Nanobody design against a Lentisphaerota PIN domain-containing protein

The surface this nanobody covers is mostly helical, with adjoining loops, and mixes aliphatic and aromatic side chains with acidic ones. It belongs to the target, a PIN domain-containing protein from Lentisphaerota.

Target sequence: MFYADTSIVVAYYCAEEKSSEVEKLIVGSEDIAISMLAEVEFYSALSRKVRERTVTAKDARRISSQFELHLNGDYFTILQLESSHYAIARNWISNFDNSLRPLDALHLAIAFSNNIPIATSDKTLAKSADMLGVGSIPI

Starting nanobody sequence: QVQLVESGGGLVQVGGSLRLSCVVSGSAFRIGTVGWYRQAPGKRREMVADIKEDGSTDYAGSVKGRFTISRDNAKKTSYLQMNNVKPEDTGVYYCRLELLSDYWGQGTQVTVSS

Backbone model:
């Protein structure tokens, strides 16, 4: 089991350079975890791609419909965001010794609390995971 | 590794019925399109039917009305119900899982006899 951050979800559904590597990770795993943060961030990433004209609005709707189908089909294990995750994330950021952004810290806190590795294509997040003792699967 | 295992092939008389099964290892079954393909000796592999993750189906014209594809996501299994079989239905039947890449089973032989 691994926790997928939003970069993994985007790479799989949006036909990016790393899509084939993400597929290898997916077919090699029986359980894939996300949180509701990934849902909000996924739609935000799609919205940006439409504004930047790298994806049409029609394709964004098709892609999001596919993601929703998999969410409703119980493909992902949905990990709940809890007050304890906010506390962990705040404590890490408040050390004032890292560049951790709020949502990245929440992703790491969820993976940490569930004792599972985080999969990401964000090199900065993977570095932060290693520094904080969270297992990482960099893509 | 994803693995696909077909079963249910064999000998069937013209006009008879047969049900093929494809069991797929791994959760990726739920997000893929499942297809059935067939190959007769000396011919190219051809599409028979497919079923998307949303349950929508497509059929080759030669089998429409006679064959029915279905999927059971809980069992990670696709079924091909073959009714009113004809001699031209003879061949090796392959299961395909389509993600970004294609994954194939080893095939199961179907032989239609008079």
């Amino acid at each position: 089991m691994f926790y997928a951050d939003t970069s993994i979800v985007v790479a799989y559904y949006c036909a990016e350079e790393k899509s084939s590597e993400v597929e290898k990770l997916i077919v090699g795993s029986e359980d894939i975890a996300i949180s509701m943060l990934a849902e909000v961030e996924f739609y935000s990433a799609l919205s940006r791609k439409v504004r930047e004209r790298t994806v049409t609005a029609k394709d964004a709707r098709r892609i999001s419909s596919q993601f929703e189908l998999h969410l409703n089909g119980d493909y992902f294990t949905i990990l709940q965001l809890e007050s304890s995750h906010y506390a962990i994330a705040r404590n890490w950021i408040s050390n004032f010794d890292n560049s951790l952004r709020p949502l990245d810290a929440l992703h790491l806190a969820i993976a940490f609390s569930n004792n599972i590795p985080i999969a990401t294509s964000d090199k900065t997040l993977a570095k932060s995971a290693d520094m904080l003792g969270v297992g990482s699967i960099p893509i | 590794q994803v693995q696909l295992v077909e079963s249910g092939g064999g000998l069937v008389q013209v006009g008879g019925s047969l049900r093929l099964s494809c069991v797929v290892s791994g959760s990726a079954f739920r997000i893929g399109t499942v297809g059935w393909y067939r190959q007769a000796p000396g011919k190219r592999r051809e599409m028979v039917a497919d079923i998307k993750e949303d349950g929508s189906t497509d059929y080759a014209g030669s089998v429409k009305g006679r064959f029915t594809i279905s999927r059971d996501n809980a069992k990670k299994t696709s079924y091909l119900q073959m009714n009113n079989v004809k001699p031209e239905d003879t061949g090796v039947y392959y299961c395909r899982l389509e993600l970004l890449s294609d994954y194939w089973g080893q095939g199961t032989q179907v032989t239609v006899s008079s």

All structures and effects described here are computed, not measured. Numbering is sequential along each chain and follows no antibody scheme. Mutations are always in the binder, and each design is built on the working design, the best one so far.

The first design combines A28L and S101Y. A28 in CDR1 rests on target V27, while S101 in CDR3 hydrogen bonds to target E23 through both backbone and side chain. With the starting design as the baseline, the pair lowers predicted affinity and is dropped. No reliable pose emerges; either larger side chain may crowd the interface.

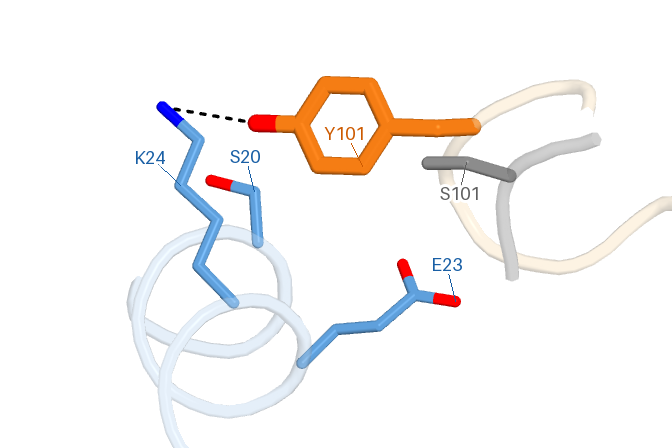
S101Y near target S20, E23 and K24, with the old side chain gray, the new one orange and target residues blue. These views use one predicted model apiece and draw its polar contacts as dashes; the description keeps to bonds found in a majority of the models.

S27T changes a CDR1 serine that hydrogen bonds to the backbone of target E30 and touches target Y75. Compared with the working design, it is predicted to reduce affinity, so serine stays. The binder's placement is uncertain, but threonine's branching methyl group may fit poorly here.

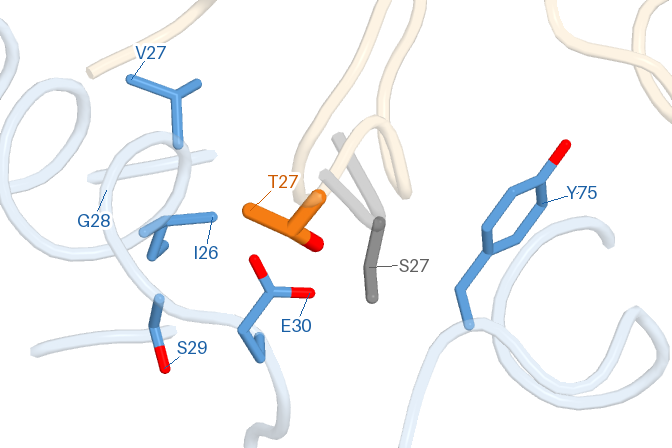
S27T beside target I26, V27, E30 and Y75.

S27G removes that same side chain, and D54M replaces a CDR2 aspartate lying against target L69. This variant is expected to bind less tightly than the working design and is set aside. It has no dependable pose, and the loss cannot be assigned to either mutation.

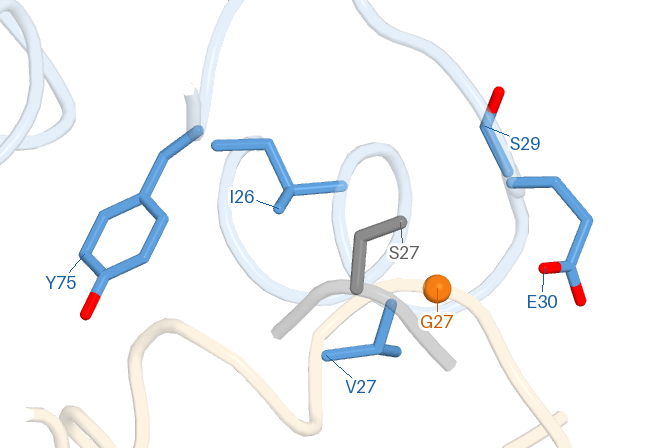
S27G beside target I26, V27, E30 and Y75.

D54N neutralizes the aspartate next to target L69, while S101V removes the hydroxyl that bonds to target E23. For predicted binding, the pair is harmful, and the working design stands. The contacts are unresolved, though valine's side chain could not replace serine's hydrogen bond.

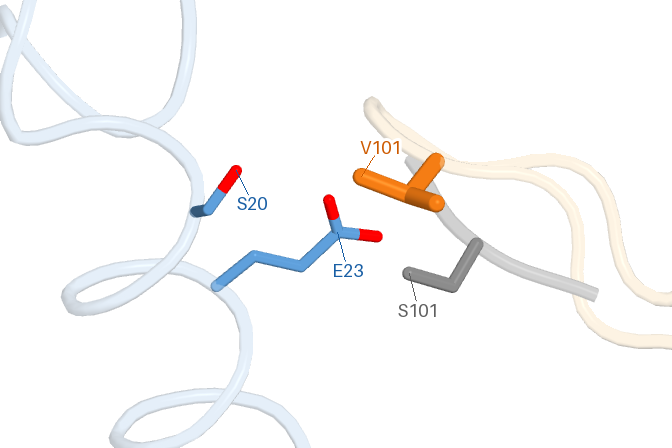
S101V near target S20 and E23.

S27N puts an amide in place of the serine that meets target E30 and Y75. Against the working design, it raises predicted affinity greatly and is carried forward. N27 lies against both residues and hydrogen bonds to target E30 through its own backbone. Elsewhere, binder Y103 gains packing on target E23, and binder R30 loses its bond to the backbone of target D74. Asparagine may seat CDR1 more favorably, with effects across the interface.

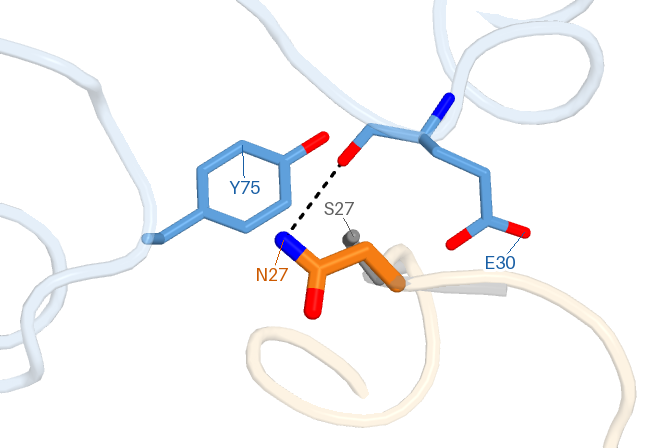
S27N with target E30 and Y75.

S101G and Y103R alter CDR3 residues that hydrogen bond to target E23, which the tyrosine also leans on. Compared with the working design, they are predicted to reduce affinity sharply and are discarded. No trustworthy pose results. Losing both hydroxyls plausibly leaves the glutamate without well-placed partners.

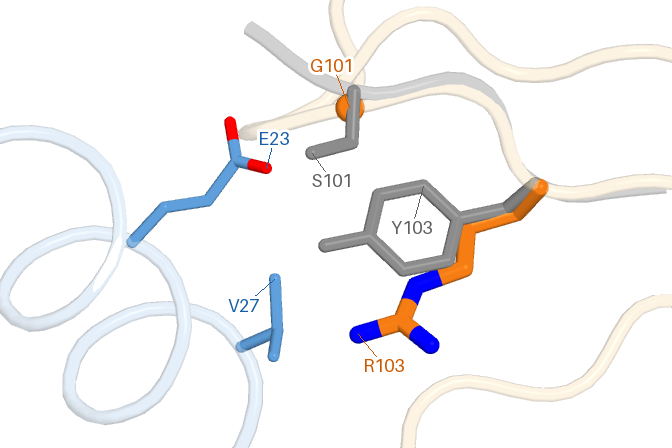
Y103R and S101G, laid onto the earlier design's pose, with target E23 and V27.

D54T changes the contact with target L69, and L99Y enlarges a CDR3 leucine resting on target E23. The variant is expected to bind far less tightly than the working design and is not kept. Its position on the target is unclear; tyrosine may be too bulky, but D54T could also contribute.

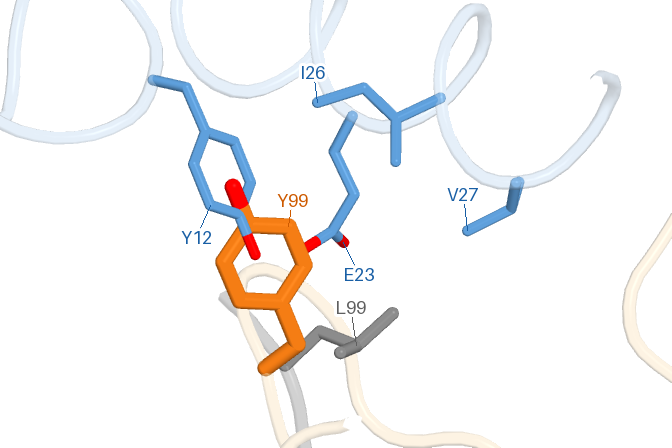
L99Y, laid onto the earlier design's pose, with target Y12, E23, I26 and V27.

S101R swaps the serine bonded to target E23 for a long, positive side chain. For predicted binding, this is very harmful, and the working design keeps serine. No convincing pose appears despite the complementary charge. Together with the earlier designs that changed this position, it suggests that a small hydrogen bond donor suits the site.

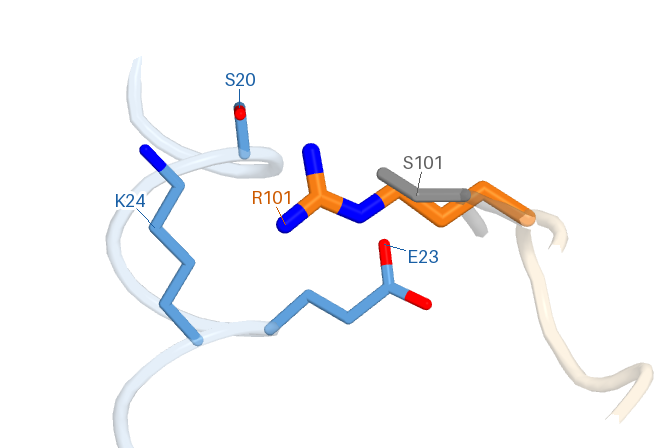
S101R near target S20, E23 and K24.

R30K and E53D shorten two side chains while preserving their charges. R30 in CDR1 bonds to the backbone of target G73 and touches target Y75; E53 in CDR2 bonds to target H70 and touches target L69. With the working design as the baseline, the pair raises predicted affinity, and both are kept. K30 retains only the Y75 contact, while D53 holds the glutamate's contacts and adds a hydrogen bond to target Q66. Binder A28 and D54 lose their packing on target V27 and L69, respectively. The shorter acid may fit its polar partners better, though neither mutation is tested alone.

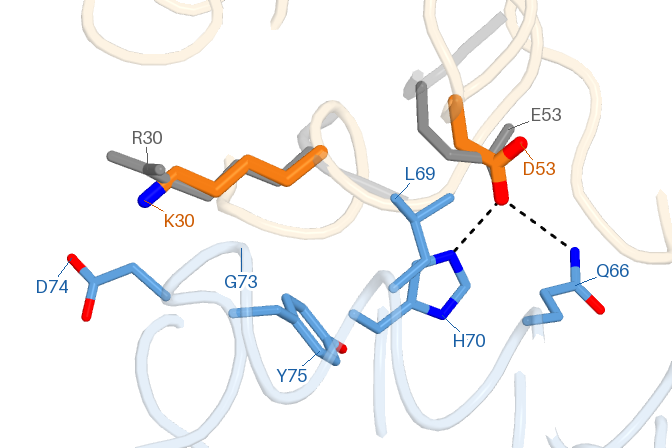
E53D and R30K with target Q66, L69, H70, G73, D74 and Y75.

I31N makes a polar residue of the CDR1 isoleucine nestled among target Y12, H70 and Y75. Alongside it, L100W enlarges a CDR3 leucine touching target Y12, S19 and E23. Compared with the working design, the pair is predicted to reduce affinity greatly and is rejected. The binder shifts: N31 meets target Q66, W100 reaches target C14, A15 and S20, and binder N27 and K30 leave target Y75. The new contacts apparently do not repay the lost packing among the target's rings.

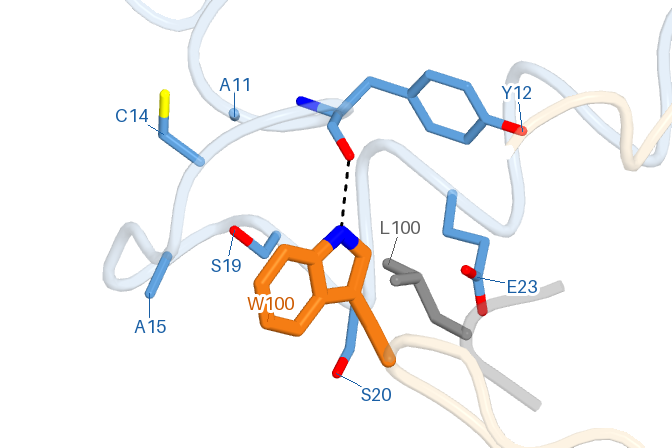
L100W with target Y12, C14, A15, S19, S20 and E23.

L99I and Y103K change two residues lying against target E23, the tyrosine also hydrogen bonding to it. This variant is expected to bind much less tightly than the working design and is dropped. It cannot be placed reliably. As with arginine at binder position 103, positive charge may be no substitute for tyrosine, but both tests include a second mutation.

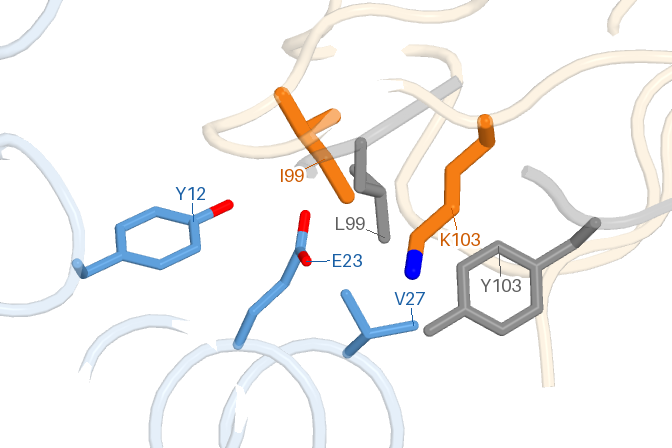
L99I and Y103K with target Y12, E23 and V27.

G26I in CDR1 and K52F in CDR2 put hydrophobic side chains at positions with no consistent target contact. For predicted binding, the pair is beneficial and joins the working design. The new isoleucine rests on target V27, and binder K30 gains packing and a salt bridge with target D74. F52 still has no lasting contact. The added hydrophobic packing is a plausible cause, although an indirect effect of F52 remains possible.

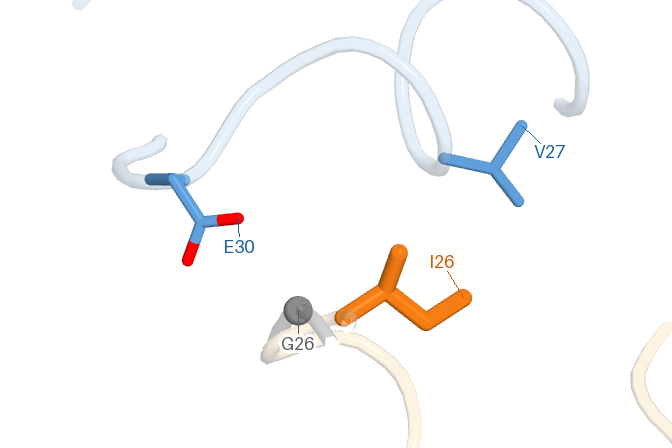
G26I with target V27 and E30.

K30R and D53E restore two starting residues. K30 pairs with target D74 and touches target Y75, while D53 engages target Q66, L69 and H70. Against the working design, the reversal lowers predicted affinity and is not adopted. R30 trades the salt bridge for hydrogen bonds to the backbone of target G73 and D74, and E53 keeps its hydrogen bonds but no longer packs against target H70. The shorter pair again appears to fit better.

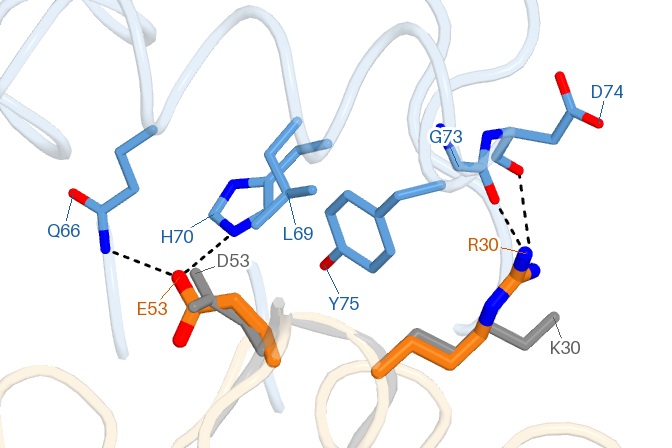
D53E and K30R with target Q66, L69, H70, G73, D74 and Y75.

N27L replaces the amide against target E30, and I31M lengthens the residue among target Y12, H70 and Y75. Compared with the working design, they are predicted to reduce affinity sharply, and neither is kept. M31 has the same partners, but L27 contacts target Y75 instead of E30. Salt bridges from binder K30 to target D74 and from binder K76 to target E30 disappear, which may account for the loss.

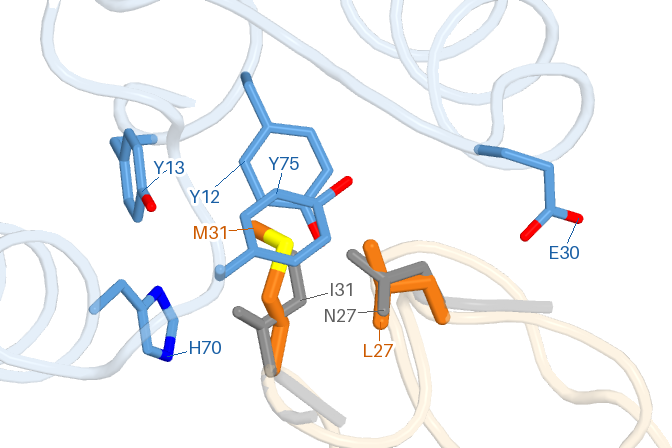
I31M and N27L with target Y12, Y13, E30, H70 and Y75.

A28S adds a hydroxyl to an alanine that only grazes target I26 and Y75. The variant is expected to bind far less tightly than the working design, so alanine stays. S28 brushes target I26, V27 and I32, and binder K30 loses its salt bridge with target D74. A polar group may be costly among these nonpolar neighbors, though such light contacts hardly explain so large an effect.

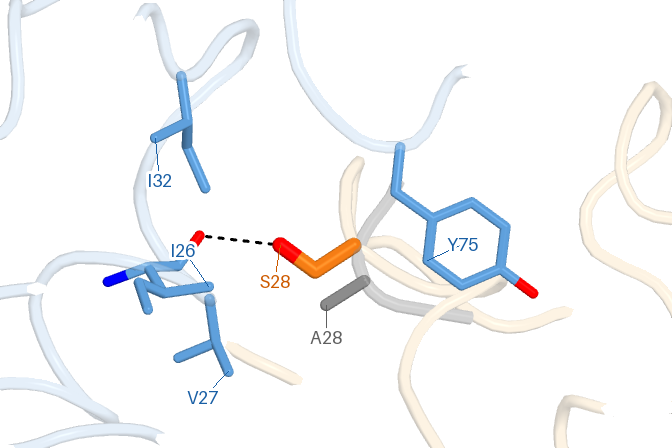
A28S with target I26, V27, I32 and Y75.

D53H replaces the aspartate bonded to target Q66 and H70, while L99I reshapes the leucine on target E23. For predicted binding, the pair is very harmful, and the working design is unchanged. The binder moves, leaving H53 touching only target L69 and I99 just skimming target Y12 and H70. Despite new packing elsewhere, binder I26 loses target V27, binder I31 loses target Y12, and binder K30 loses its salt bridge. The original residues probably help hold the binder in register.

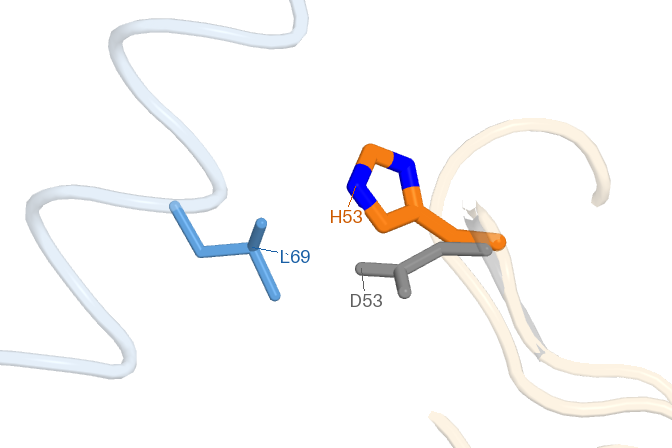
D53H with target L69, the old binder laid onto the new pose.

L99Y, now alone, puts an aromatic ring in place of the leucine against target E23. With the working design as the baseline, it lowers predicted affinity greatly and is discarded. No reliable pose is available to explain this. Since the designs with isoleucine here also fare badly, the site may depend on both leucine's size and its shape.

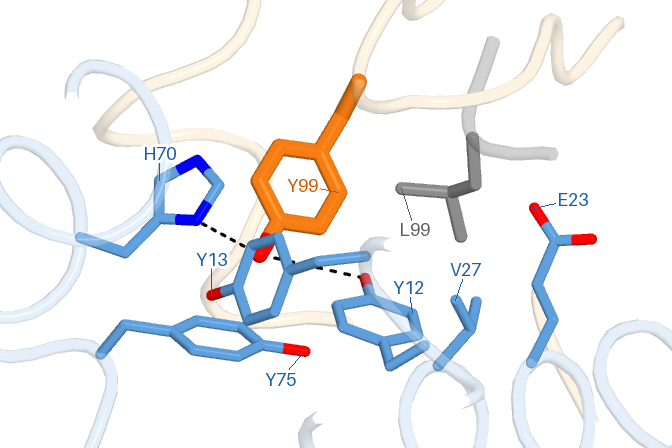
L99Y with target Y12, Y13, E23, V27, H70 and Y75.

The best design overall carries G26I, S27N, R30K, K52F and E53D. It is predicted to bind far better than the start, and its interface is modelled with confidence.

Final sequence: QVQLVESGGGLVQVGGSLRLSCVVSINAFKIGTVGWYRQAPGKRREMVADIFDDGSTDYAGSVKGRFTISRDNAKKTSYLQMNNVKPEDTGVYYCRLELLSDYWGQGTQVTVSS

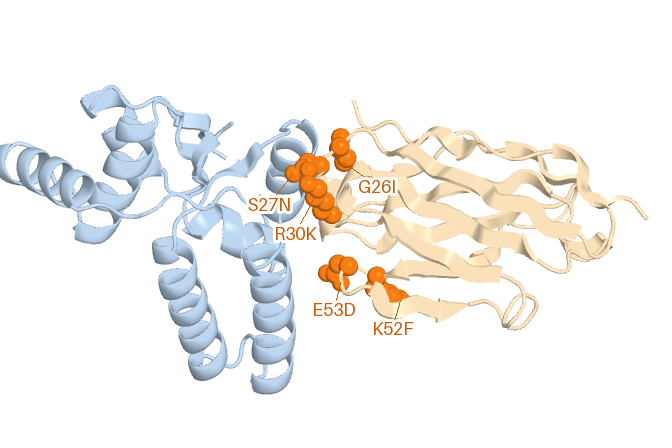
The whole final complex, with the target pale blue, the binder pale orange and side chains that differ from the start as orange spheres.

The predictions favor a binder that surrounds target E23 with uncharged CDR3 residues: leucines at 99 and 100 for packing, and serine at 101 and tyrosine at 103 for hydrogen bonds. In CDR1, they favor asparagine at 27 against target E30, the clearest single gain, along with a small nonpolar alanine at 28 and isoleucine at 31 among target Y12, H70 and Y75. Paired mutations support isoleucine at binder position 26 on target V27, lysine at 30 beside target D74, and a short acid at 53 for target Q66 and H70. Framework residues V2 and K76 complete the interface at target V27 and E30, respectively.

The predictions argue against bulky or positive replacements in CDR3, even beside the target's glutamate, and against threonine at binder position 27 or serine at 28. They also disfavor changes that shift the pose or break the modelled salt bridge to target D74.